# Mutating an antibody against a Bacteroidaceae antitoxin

The target was a ribbon-helix-helix domain protein from Bacteroidaceae, the antitoxin component of a toxin-antitoxin system.

Target sequence: MAKIIEYKTLKKRIVRAISKGNHSTKYIIEAVECELQYRDFCRAIAELQCEGIVSYSDELEGYYLTK

Starting antibody Fv, numbered sequentially along each chain: VH: EVQLVESGGGLVQPGGSLRLSCAASGFTFSTAYMTWVRQAPGKGLEWVSYISGSRGNTYYADSVKGRFTISRDNSKNTLYLQMNSLRAEDTAVYYCARVENIANMNLLAVWGQGTLVTVSS VL: DIQMTQSPSSLSASVGDRVTITCQASQDLNLVVNWYQQKPGKAPKLLIYDVENLHTGVPSRFSGSGSGTDFTFTISSLQPEDIATYYCQQEYLYLMTFGQGTKVEIK

Predicted structure:
């Protein structure tokens, strides 16, 4: 039975996955293990962008830590 | 102002080939994710393929994998669909659409008018 | 492989009626679900994105709701210009699946 990650924890895991070199949406989802929480992932990463923690590179097609 | 215009549809025999074009204007094409969606006469919408922006990564529906190739020419602001080994069930109106990212969700807000492909003996 | 099963396949209603269309996903993957309107001879038009959000310029009589595997699209008061086929659509990692469509007609 797949585990559902609590939303605050999901956001923290996304930041950690990016810091470890996972940049594409697919690789971040795999590293965080949130394959059953796609909509939550989309919302979480958008919030991280609005908060200035994460940015997206059109050229690399991936997320990186803004700071 | 944002426009997508498909062309290249027509009548083709089974086993034949055809290349569709989608001319884009009014937005930065080179980084936009693009897709093809088709609709058989009297039937529903079926996603066919997509291509990412700068990296040009491609994905295909199982129904067309190995026969169709999506590509782009950023210098001409044009998206392509090369269709090989055509079958009667490929008969459809083919739409190109721009993938728009809203809140990191991918959706199809901008569509072309479509071009008809008929595969018939 | 996610399938979207839409019902009904068609319906007839009078102007002013409340119209409800449902869409069921084959798996609960916490899906992003969008709704499109297609009028005869025209390209589809995005109405609702991410289950419940109206796309820019879409009249407020259109709404969406749902969770899990069950999603609903509603026209609160059917207008003559709403004659169209409506499609639900899910997206997961850039892969997209449409429902079979619901044709809405005026009695």
């Amino acid at each position: 039975m797949a585990k559902i990650i609590e939303y605050k924890t999901l956001k923290k895991r996304i930041v950690r996955a990016i810091s470890k070199g996972n940049h594409s949406t697919k690789y971040i989802i795999e590293a965080v293990e949130c394959e059953l929480q796609y909509r939550d992932f989309c919302r979480a990463i958008a919030e991280l962008q609005c908060e200035g923690i994460v940015s997206y590179s059109d050229e690399l097609e991936g997320y990186y830590l803004t700071k | 102002e944002v426009q997508l215009v498909e062309s290249g549809g027509g009548l083709v025999q089974p086993g034949g080939s055809l290349r569709l074009s989608c001319a884009a204007s009014g937005f930065t094409f080179s980084t936009a994710y693009m897709t093809w969606v088709r609709q058989a006469p009297g039937k529903g919408l079926e996603w066919v393929s997509y291509i990412s922006g700068s990296r040009g990564n491609t994905y295909y529906a199982d129904s067309v994998k190995g026969r169709f190739t999506i590509s782009r020419d950023n210098s001409k602001n044009t998206l392509y669909l090369q269709m090989n080994s055509l079958r009667a069930e490929d008969t459809a109106v083919y739409y190109c659409a721009r993938v728009e990212n809203i809140a990191n969700m991918n959706l199809l807000a901008v569509w072309g008018q479509g071009t008809l492909v008929t595969v018939s003996s | 492989d996610i399938q979207m099963t839409q019902s009904p396949s068609s319906l007839s209603a009078s102007v002013g009626d409340r119209v409800t269309i449902t869409c069921q996903a084959s798996q609960d993957l916490n899906l992003v679900v969008n709704w499109y309107q297609q009028k005869p001879g025209k390209a589809p038009k995005l109405l609702i994105y991410d289950v419940e959000n109206l796309h820019t310029g879409v009249p407020s009589r259109f709404s969406g709701s749902g969770s899990g595997t069950d999603f609903t699209f509603t026209i609160s008061s059917l207008q003559p210009e709403d004659i169209a086929t409506y499609y639900c659509q899910q997206e997961y990692l850039y892969l997209m699946t449409f429902g079979q469509g619901t044709k809405v007609e005026i009695k």

All structures and binding effects described here were computed, not measured.

## Asparagine in place of heavy-chain Arg55, histidine in place of light-chain Tyr92

Arg55, in CDR-H2, packed against target Leu60 and Glu61. Tyr92, in CDR-L3, lay against target Tyr38 and hydrogen-bonded to the Glu35 backbone. The design was predicted to bind worse than the starting antibody, which remained the current lead. Histidine kept the tyrosine's contacts, but the shorter asparagine lost Leu60, and light-chain backbone bonds to Tyr38 disappeared. Either mutation could have been responsible.

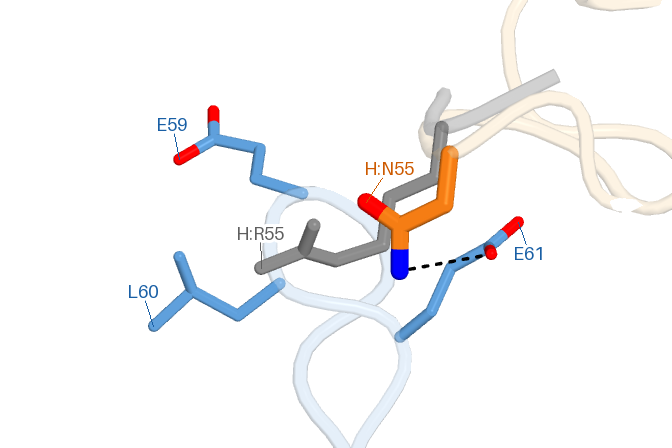
Asparagine (orange) in place of heavy-chain Arg55 (gray), with target Glu59, Leu60 and Glu61 (blue). Only one of the repeated predictions is pictured each time, with dashes for its possible hydrogen bonds; a bond that most other predictions lack is treated as absent in the text.

## Serine in place of heavy-chain Asn106

Asn106, in CDR-H3, only grazed target Tyr38. The predicted effect was neutral, and the current lead stayed. Serine made no lasting contact, and some light-chain packing on target Arg39 lapsed. The asparagine's amide apparently contributed little.

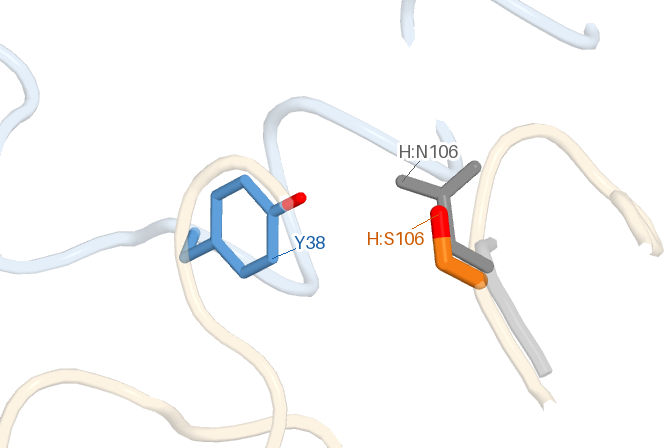
Serine in place of heavy-chain Asn106, with target Tyr38.

## Lysine in place of heavy-chain Tyr33, aspartate in place of heavy-chain Asn106

Tyr33, in CDR-H1, hydrogen-bonded to target Tyr56 and packed against Glu61, while Asn106 brushed Tyr38. This design scored far below the current lead and was dropped. Lysine scarcely reached Tyr56, and aspartate had no stable partner. The lost ring, the new charges or both may have mattered.

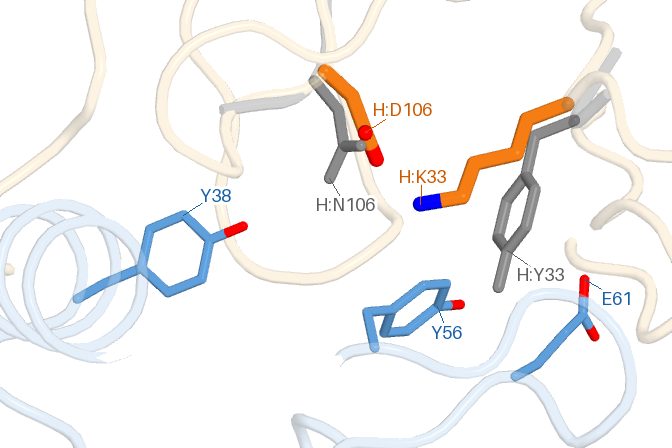
Lysine and aspartate in place of heavy-chain Tyr33 and Asn106, with target Tyr38, Tyr56 and Glu61.

## Glutamine in place of heavy-chain Arg55, asparagine in place of light-chain Tyr94

Arg55 rested on target Leu60 and Glu61, whereas Tyr94, in CDR-L3, made only glancing contact with target Thr25 and Tyr38. The calculation disfavored the pair. Glutamine preserved the arginine's contacts and added a hydrogen bond to the Glu59 backbone, while asparagine still skimmed Tyr38. The contacts offered little explanation, though removing a positive charge beside target glutamates may have been costly.

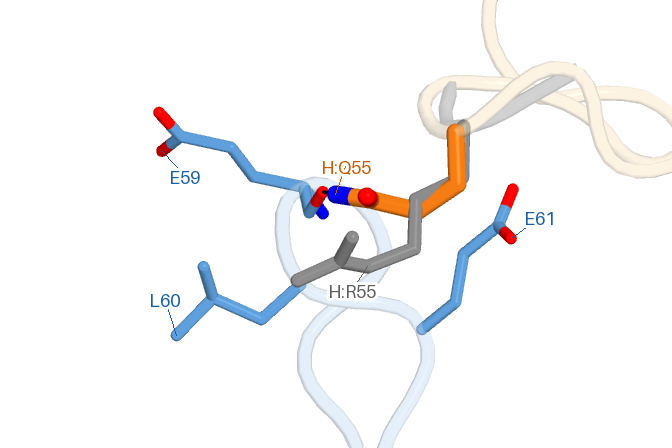
Glutamine in place of heavy-chain Arg55, with target Glu59, Leu60 and Glu61.

## Valine in place of light-chain Leu93

Leu93, in CDR-L3, packed against target Tyr38 and hydrogen-bonded to it through its own backbone. The predicted effect was negative, so leucine stayed. Valine kept both interactions, but light-chain Leu29 lost its backbone bond to Tyr38. The shorter, beta-branched side chain may have seated the light chain less snugly.

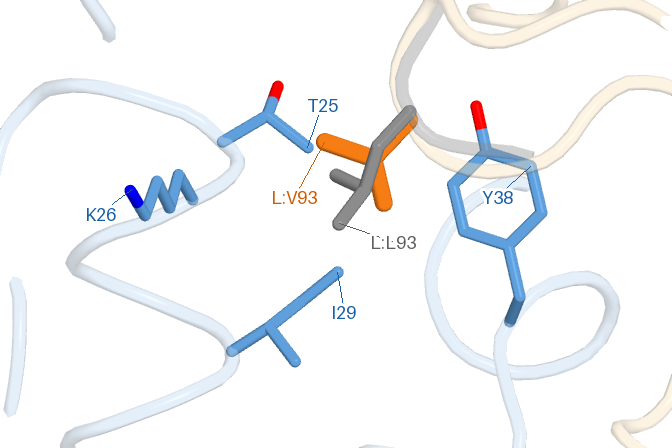
Valine in place of light-chain Leu93, with target Thr25, Lys26, Ile29 and Tyr38.

## Proline in place of heavy-chain Tyr33, tyrosine in place of heavy-chain Arg55

Tyr33 engaged target Tyr56 and Glu61, and Arg55 spanned Leu60 and Glu61. The design scored below the current lead and was set aside. Proline, which has neither tyrosine's reach nor its hydroxyl, made no persistent contact. The new Tyr55 held Glu61 but lost Leu60. Both losses were plausible causes.

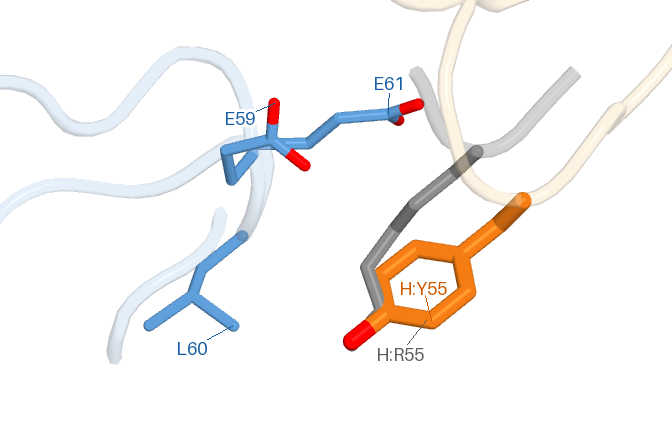
Tyrosine in place of heavy-chain Arg55, with target Glu59, Leu60 and Glu61.

## Phenylalanine in place of heavy-chain Gly56, leucine in place of light-chain Val32

Gly56, in CDR-H2, was at the edge of target Glu61, and Val32, in CDR-L1, packed against target Tyr38 and Arg39. Predicted binding was much worse, and neither mutation was kept. The new residues had the same partners as the old, but the contacts around Glu61 rearranged, with heavy-chain Tyr33 and Gly53 losing their hold on it. Added bulk at either site could have strained the fit.

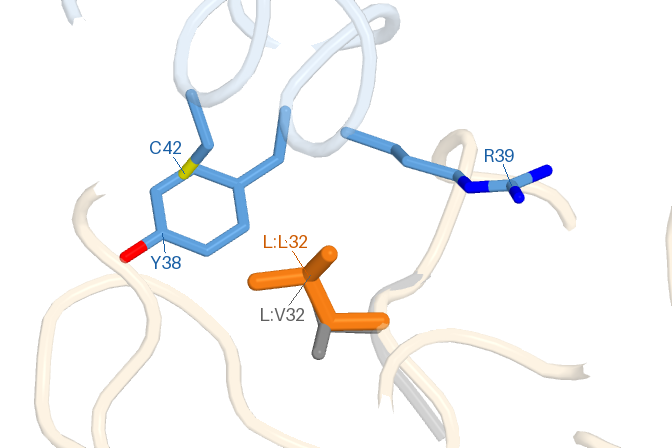
Leucine in place of light-chain Val32, with target Tyr38, Arg39 and Cys42.

## Valine in place of heavy-chain Ala103

Ala103, in CDR-H3, lightly touched Cys42 and Ala46 on a target helix. The calculation strongly disfavored the mutation, so alanine remained. The complex could not be modelled reliably, leaving the new contacts unknown. There may have been too little room beside the helix for a branched side chain.

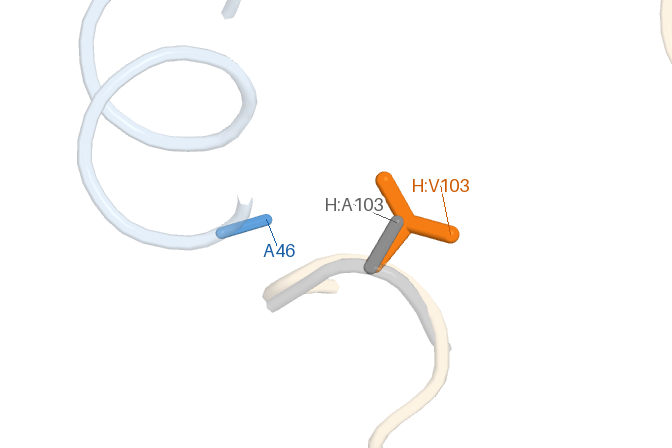
Valine in place of heavy-chain Ala103, overlaid on the earlier design's pose, with target Ala46.

## Isoleucine in place of heavy-chain Ser54, serine in place of heavy-chain Asn104

Ser54, in CDR-H2, hydrogen-bonded to the backbone of target Asp58 and touched Glu59. Asn104, in CDR-H3, lay against target Cys42, Ile45 and Ala46, with hydrogen bonds to Gln49 and Tyr63. The design was predicted to bind better and became the current lead, carrying both mutations forward.

Isoleucine packed against Asp58 and Glu59, whose side chains offer nonpolar carbons beneath their charged tips. Ser104 hydrogen-bonded to Thr25 and Tyr63, and its backbone bonded to Tyr38 and Tyr63. Heavy-chain Ala103 settled against Ala46, while light-chain Glu91 largely let go of Tyr38. Better CDR-H2 packing or a closer CDR-H3 fit could have explained the gain.

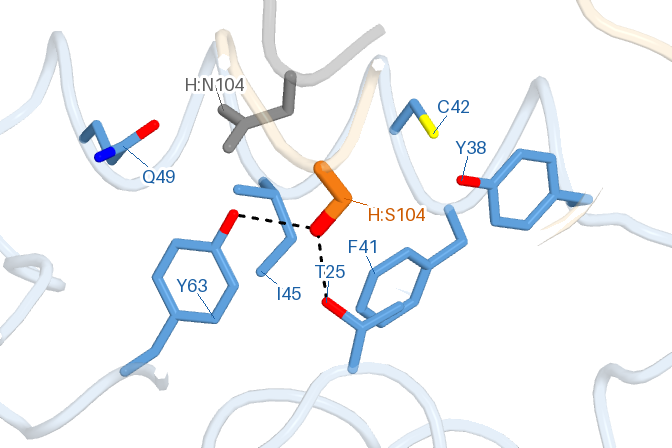
Serine in place of heavy-chain Asn104, with target Thr25, Tyr38, Phe41, Cys42, Ile45, Gln49 and Tyr63.

## Glutamine in place of heavy-chain Thr31

Thr31, in CDR-H1, packed against target Asp58. The predicted effect was strongly negative, and threonine was retained. No trustworthy binding geometry emerged, so the cause was uncertain, but a long, flexible side chain may have fitted poorly where a compact one had sat.

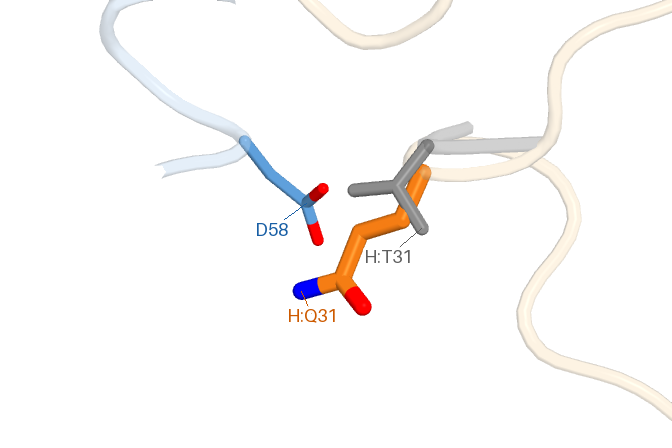
Glutamine in place of heavy-chain Thr31, with target Asp58.

## Lysine in place of heavy-chain Tyr33, tyrosine in place of heavy-chain Gly56

Tyr33 bridged target Tyr56 and Glu61, while Gly56 was barely within reach of Glu61. The design was predicted to bind worse and was discarded. Lysine kept a hydrogen bond to target Tyr56 but did not pack on Glu61, and the new tyrosine found no steady partner. CDR-H3 also lost contacts. The missing ring at 33 and the added bulk at 56 were both possible causes.

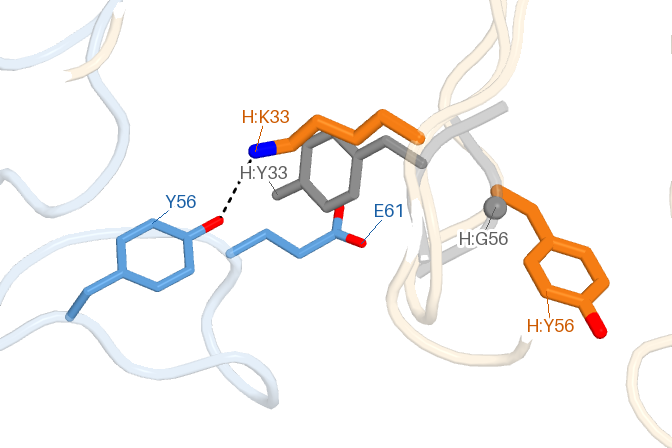
Lysine and tyrosine in place of heavy-chain Tyr33 and Gly56, with target Tyr56 and Glu61.

## Glycine in place of heavy-chain Ser104

Ser104 hydrogen-bonded to target Thr25, Tyr38 and Tyr63. The design scored level with the current lead, which kept its serine. Glycine merely brushed Cys42 and Ala46, but heavy-chain Asn106 and light-chain Glu91 gained hydrogen bonds to Tyr38. Serine's bonds therefore seemed replaceable, and small size may have mattered more than its hydroxyl.

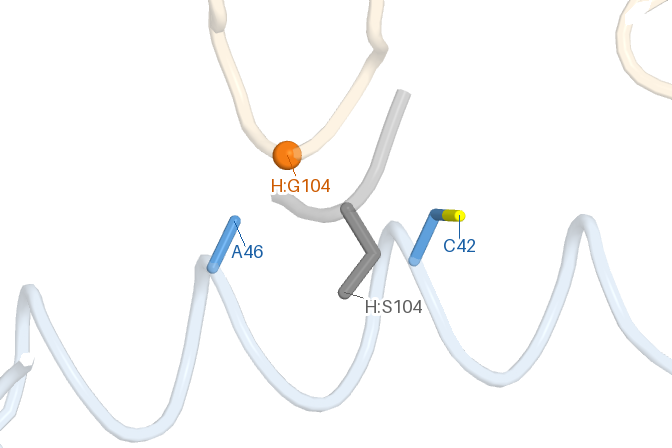
Glycine in place of heavy-chain Ser104, with the old binder overlaid on the new pose beside target Cys42 and Ala46.

## Aspartate in place of heavy-chain Asn106

Asn106 still had only marginal contact with target Tyr38. The design scored far below the current lead and was rejected. Its binding geometry was too uncertain to interpret. Because aspartate is about the size of asparagine, and neutral serine had been tolerated, the negative charge was the likely problem. It may also have hurt the earlier design that paired it with heavy-chain Lys33.

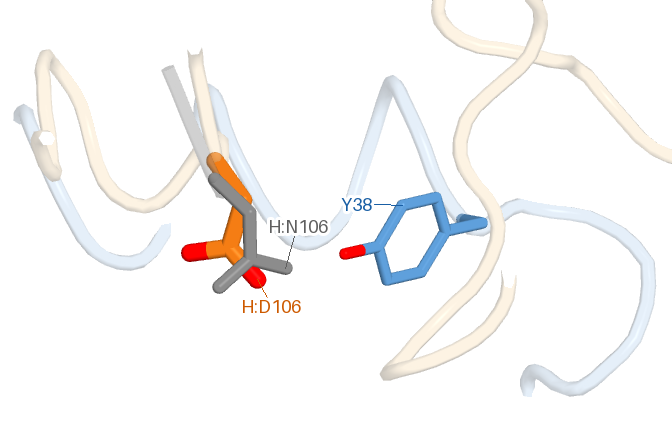
Aspartate in place of heavy-chain Asn106, with target Tyr38.

## Glutamine in place of light-chain Glu91

In the current lead, Glu91 of CDR-L3 hardly touched target Tyr38. The calculation favored the mutation, and this design became the current lead. Glutamine hydrogen-bonded to Tyr38. Glutamate had made such a bond in other designs, so the advantage may have come from making it with a neutral amide, which costs less to remove from water than a carboxylate.

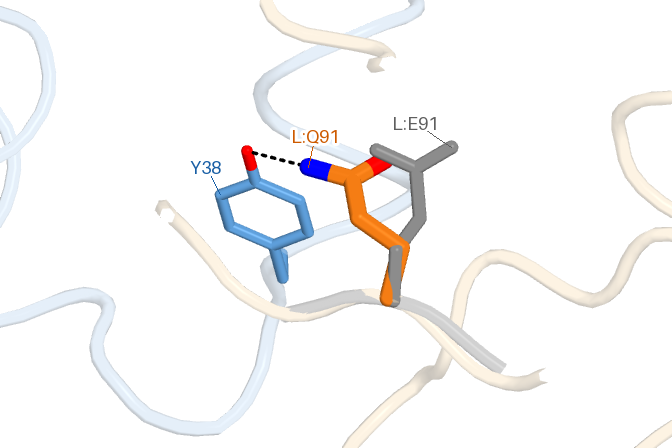
Glutamine in place of light-chain Glu91, with target Tyr38.

## Phenylalanine in place of heavy-chain Arg55, tryptophan in place of light-chain Leu31

Arg55 now hydrogen-bonded to the backbone of target Glu59 and Leu60, besides packing on Leu60 and Glu61. Leu31, in CDR-L1, grazed target Arg39. The predicted effect was negative, leaving the current lead unchanged. Phenylalanine kept the packing but could not supply the side-chain hydrogen bonds, and heavy-chain Ile54 slipped off Asp58 and Glu59. Tryptophan added no contact. Losing arginine's charge and donors was a plausible cause, though tryptophan may have contributed.

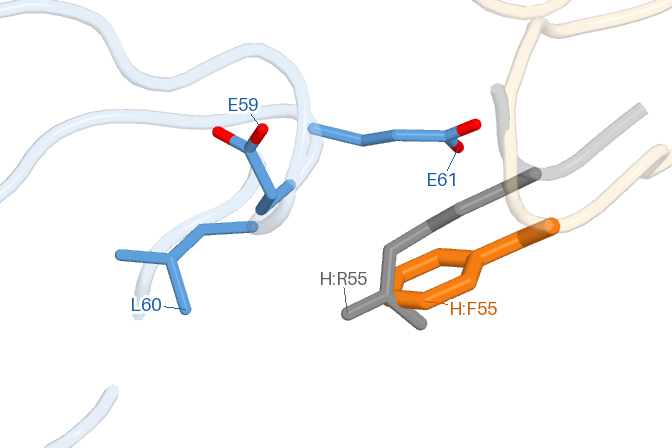
Phenylalanine in place of heavy-chain Arg55, with target Glu59, Leu60 and Glu61.

## Arginine in place of heavy-chain Ile54

Ile54 packed against target Asp58 and Glu59. The mutant was predicted to bind worse, so isoleucine stayed. Arginine formed a salt bridge with Glu59 but gave up Asp58, and neighboring Arg55 lost its Glu59 backbone bond and its packing on Leu60. The new ion pair apparently did not repay these losses, even on an acidic loop.

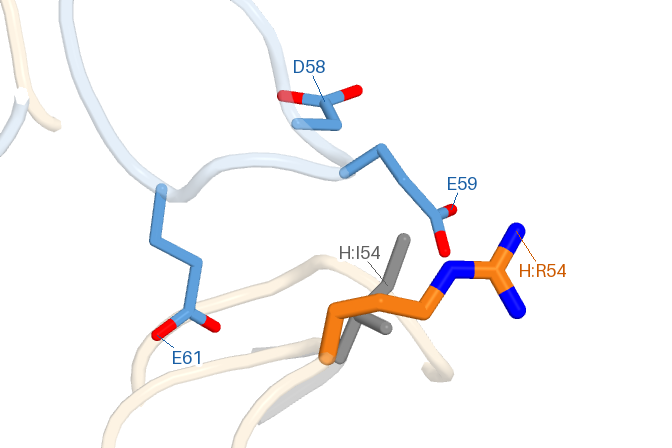
Arginine in place of heavy-chain Ile54, with target Asp58, Glu59 and Glu61.

## Asparagine in place of heavy-chain Tyr33, tryptophan in place of light-chain Leu31

Tyr33 held target Tyr56 and Glu61, and Leu31 lay at the fringe of target Arg39. The calculation disfavored this design, and it was not kept. Asparagine made no stable contact, heavy-chain Ser52 lost its bond to Glu61, and tryptophan again only skimmed Arg39. The tyrosine may have helped position CDR-H2, although its effect could not be separated from the tryptophan's.

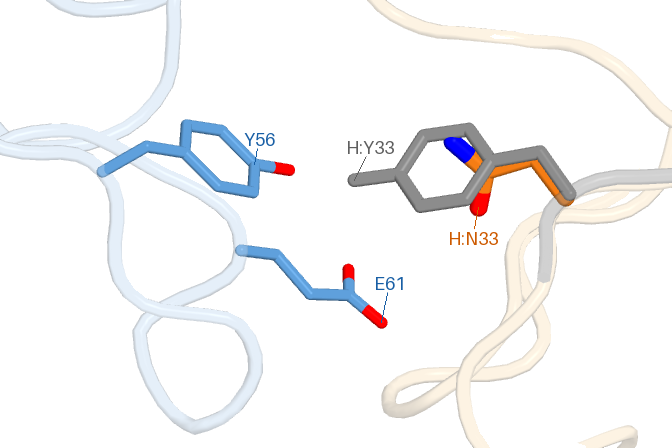
Asparagine in place of heavy-chain Tyr33, with target Tyr56 and Glu61.

## The final design and what the target wanted

The best design combined heavy-chain Ile54 and Ser104 with light-chain Gln91. It was predicted to bind far better than the starting antibody, with a confidently modelled interface.

Final sequence: VH: EVQLVESGGGLVQPGGSLRLSCAASGFTFSTAYMTWVRQAPGKGLEWVSYISGIRGNTYYADSVKGRFTISRDNSKNTLYLQMNSLRAEDTAVYYCARVENIASMNLLAVWGQGTLVTVSS VL: DIQMTQSPSSLSASVGDRVTITCQASQDLNLVVNWYQQKPGKAPKLLIYDVENLHTGVPSRFSGSGSGTDFTFTISSLQPEDIATYYCQQQYLYLMTFGQGTKVEIK

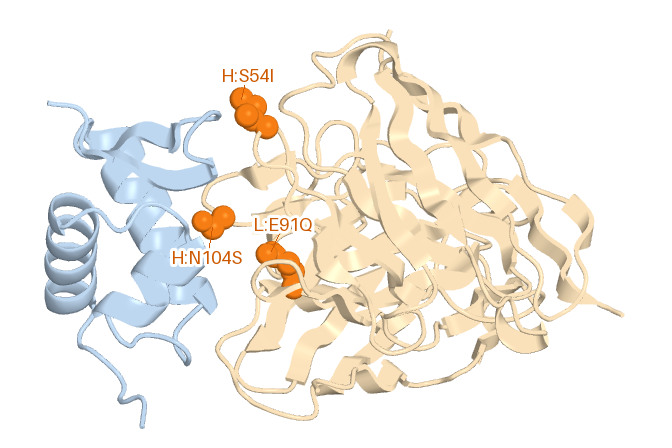
The final complex, with the target pale blue, the binder pale orange and the mutated side chains as orange spheres.

Along the target's stretch from Tyr56 to Glu61, the predictions favored compact Thr31 and nonpolar Ile54 in the heavy chain, with Ser52 and the CDR-H2 backbone hydrogen-bonding to Glu61. They also supported keeping aromatic Tyr33 and long, positive Arg55, although these were only ever replaced alongside other mutations.

Near target Thr25, Cys42, Ala46 and Tyr63, the predictions favored small heavy-chain residues: alanine at 103 and serine or glycine at 104, with a neutral residue at 106. Around target Tyr38, they preferred neutral Gln91 and the longer Leu93 in the light chain. Light-chain Asn30, Val32, Asp50 and Tyr92 completed the modelled interface from Glu35 to Asp40, with Asp50 forming a salt bridge to Arg39.

The clearest things to avoid, according to the predictions, were larger side chains at heavy-chain 31 and 103, negative charge at heavy-chain 106 and light-chain 91, and trading the packing of heavy-chain Ile54 for a salt bridge.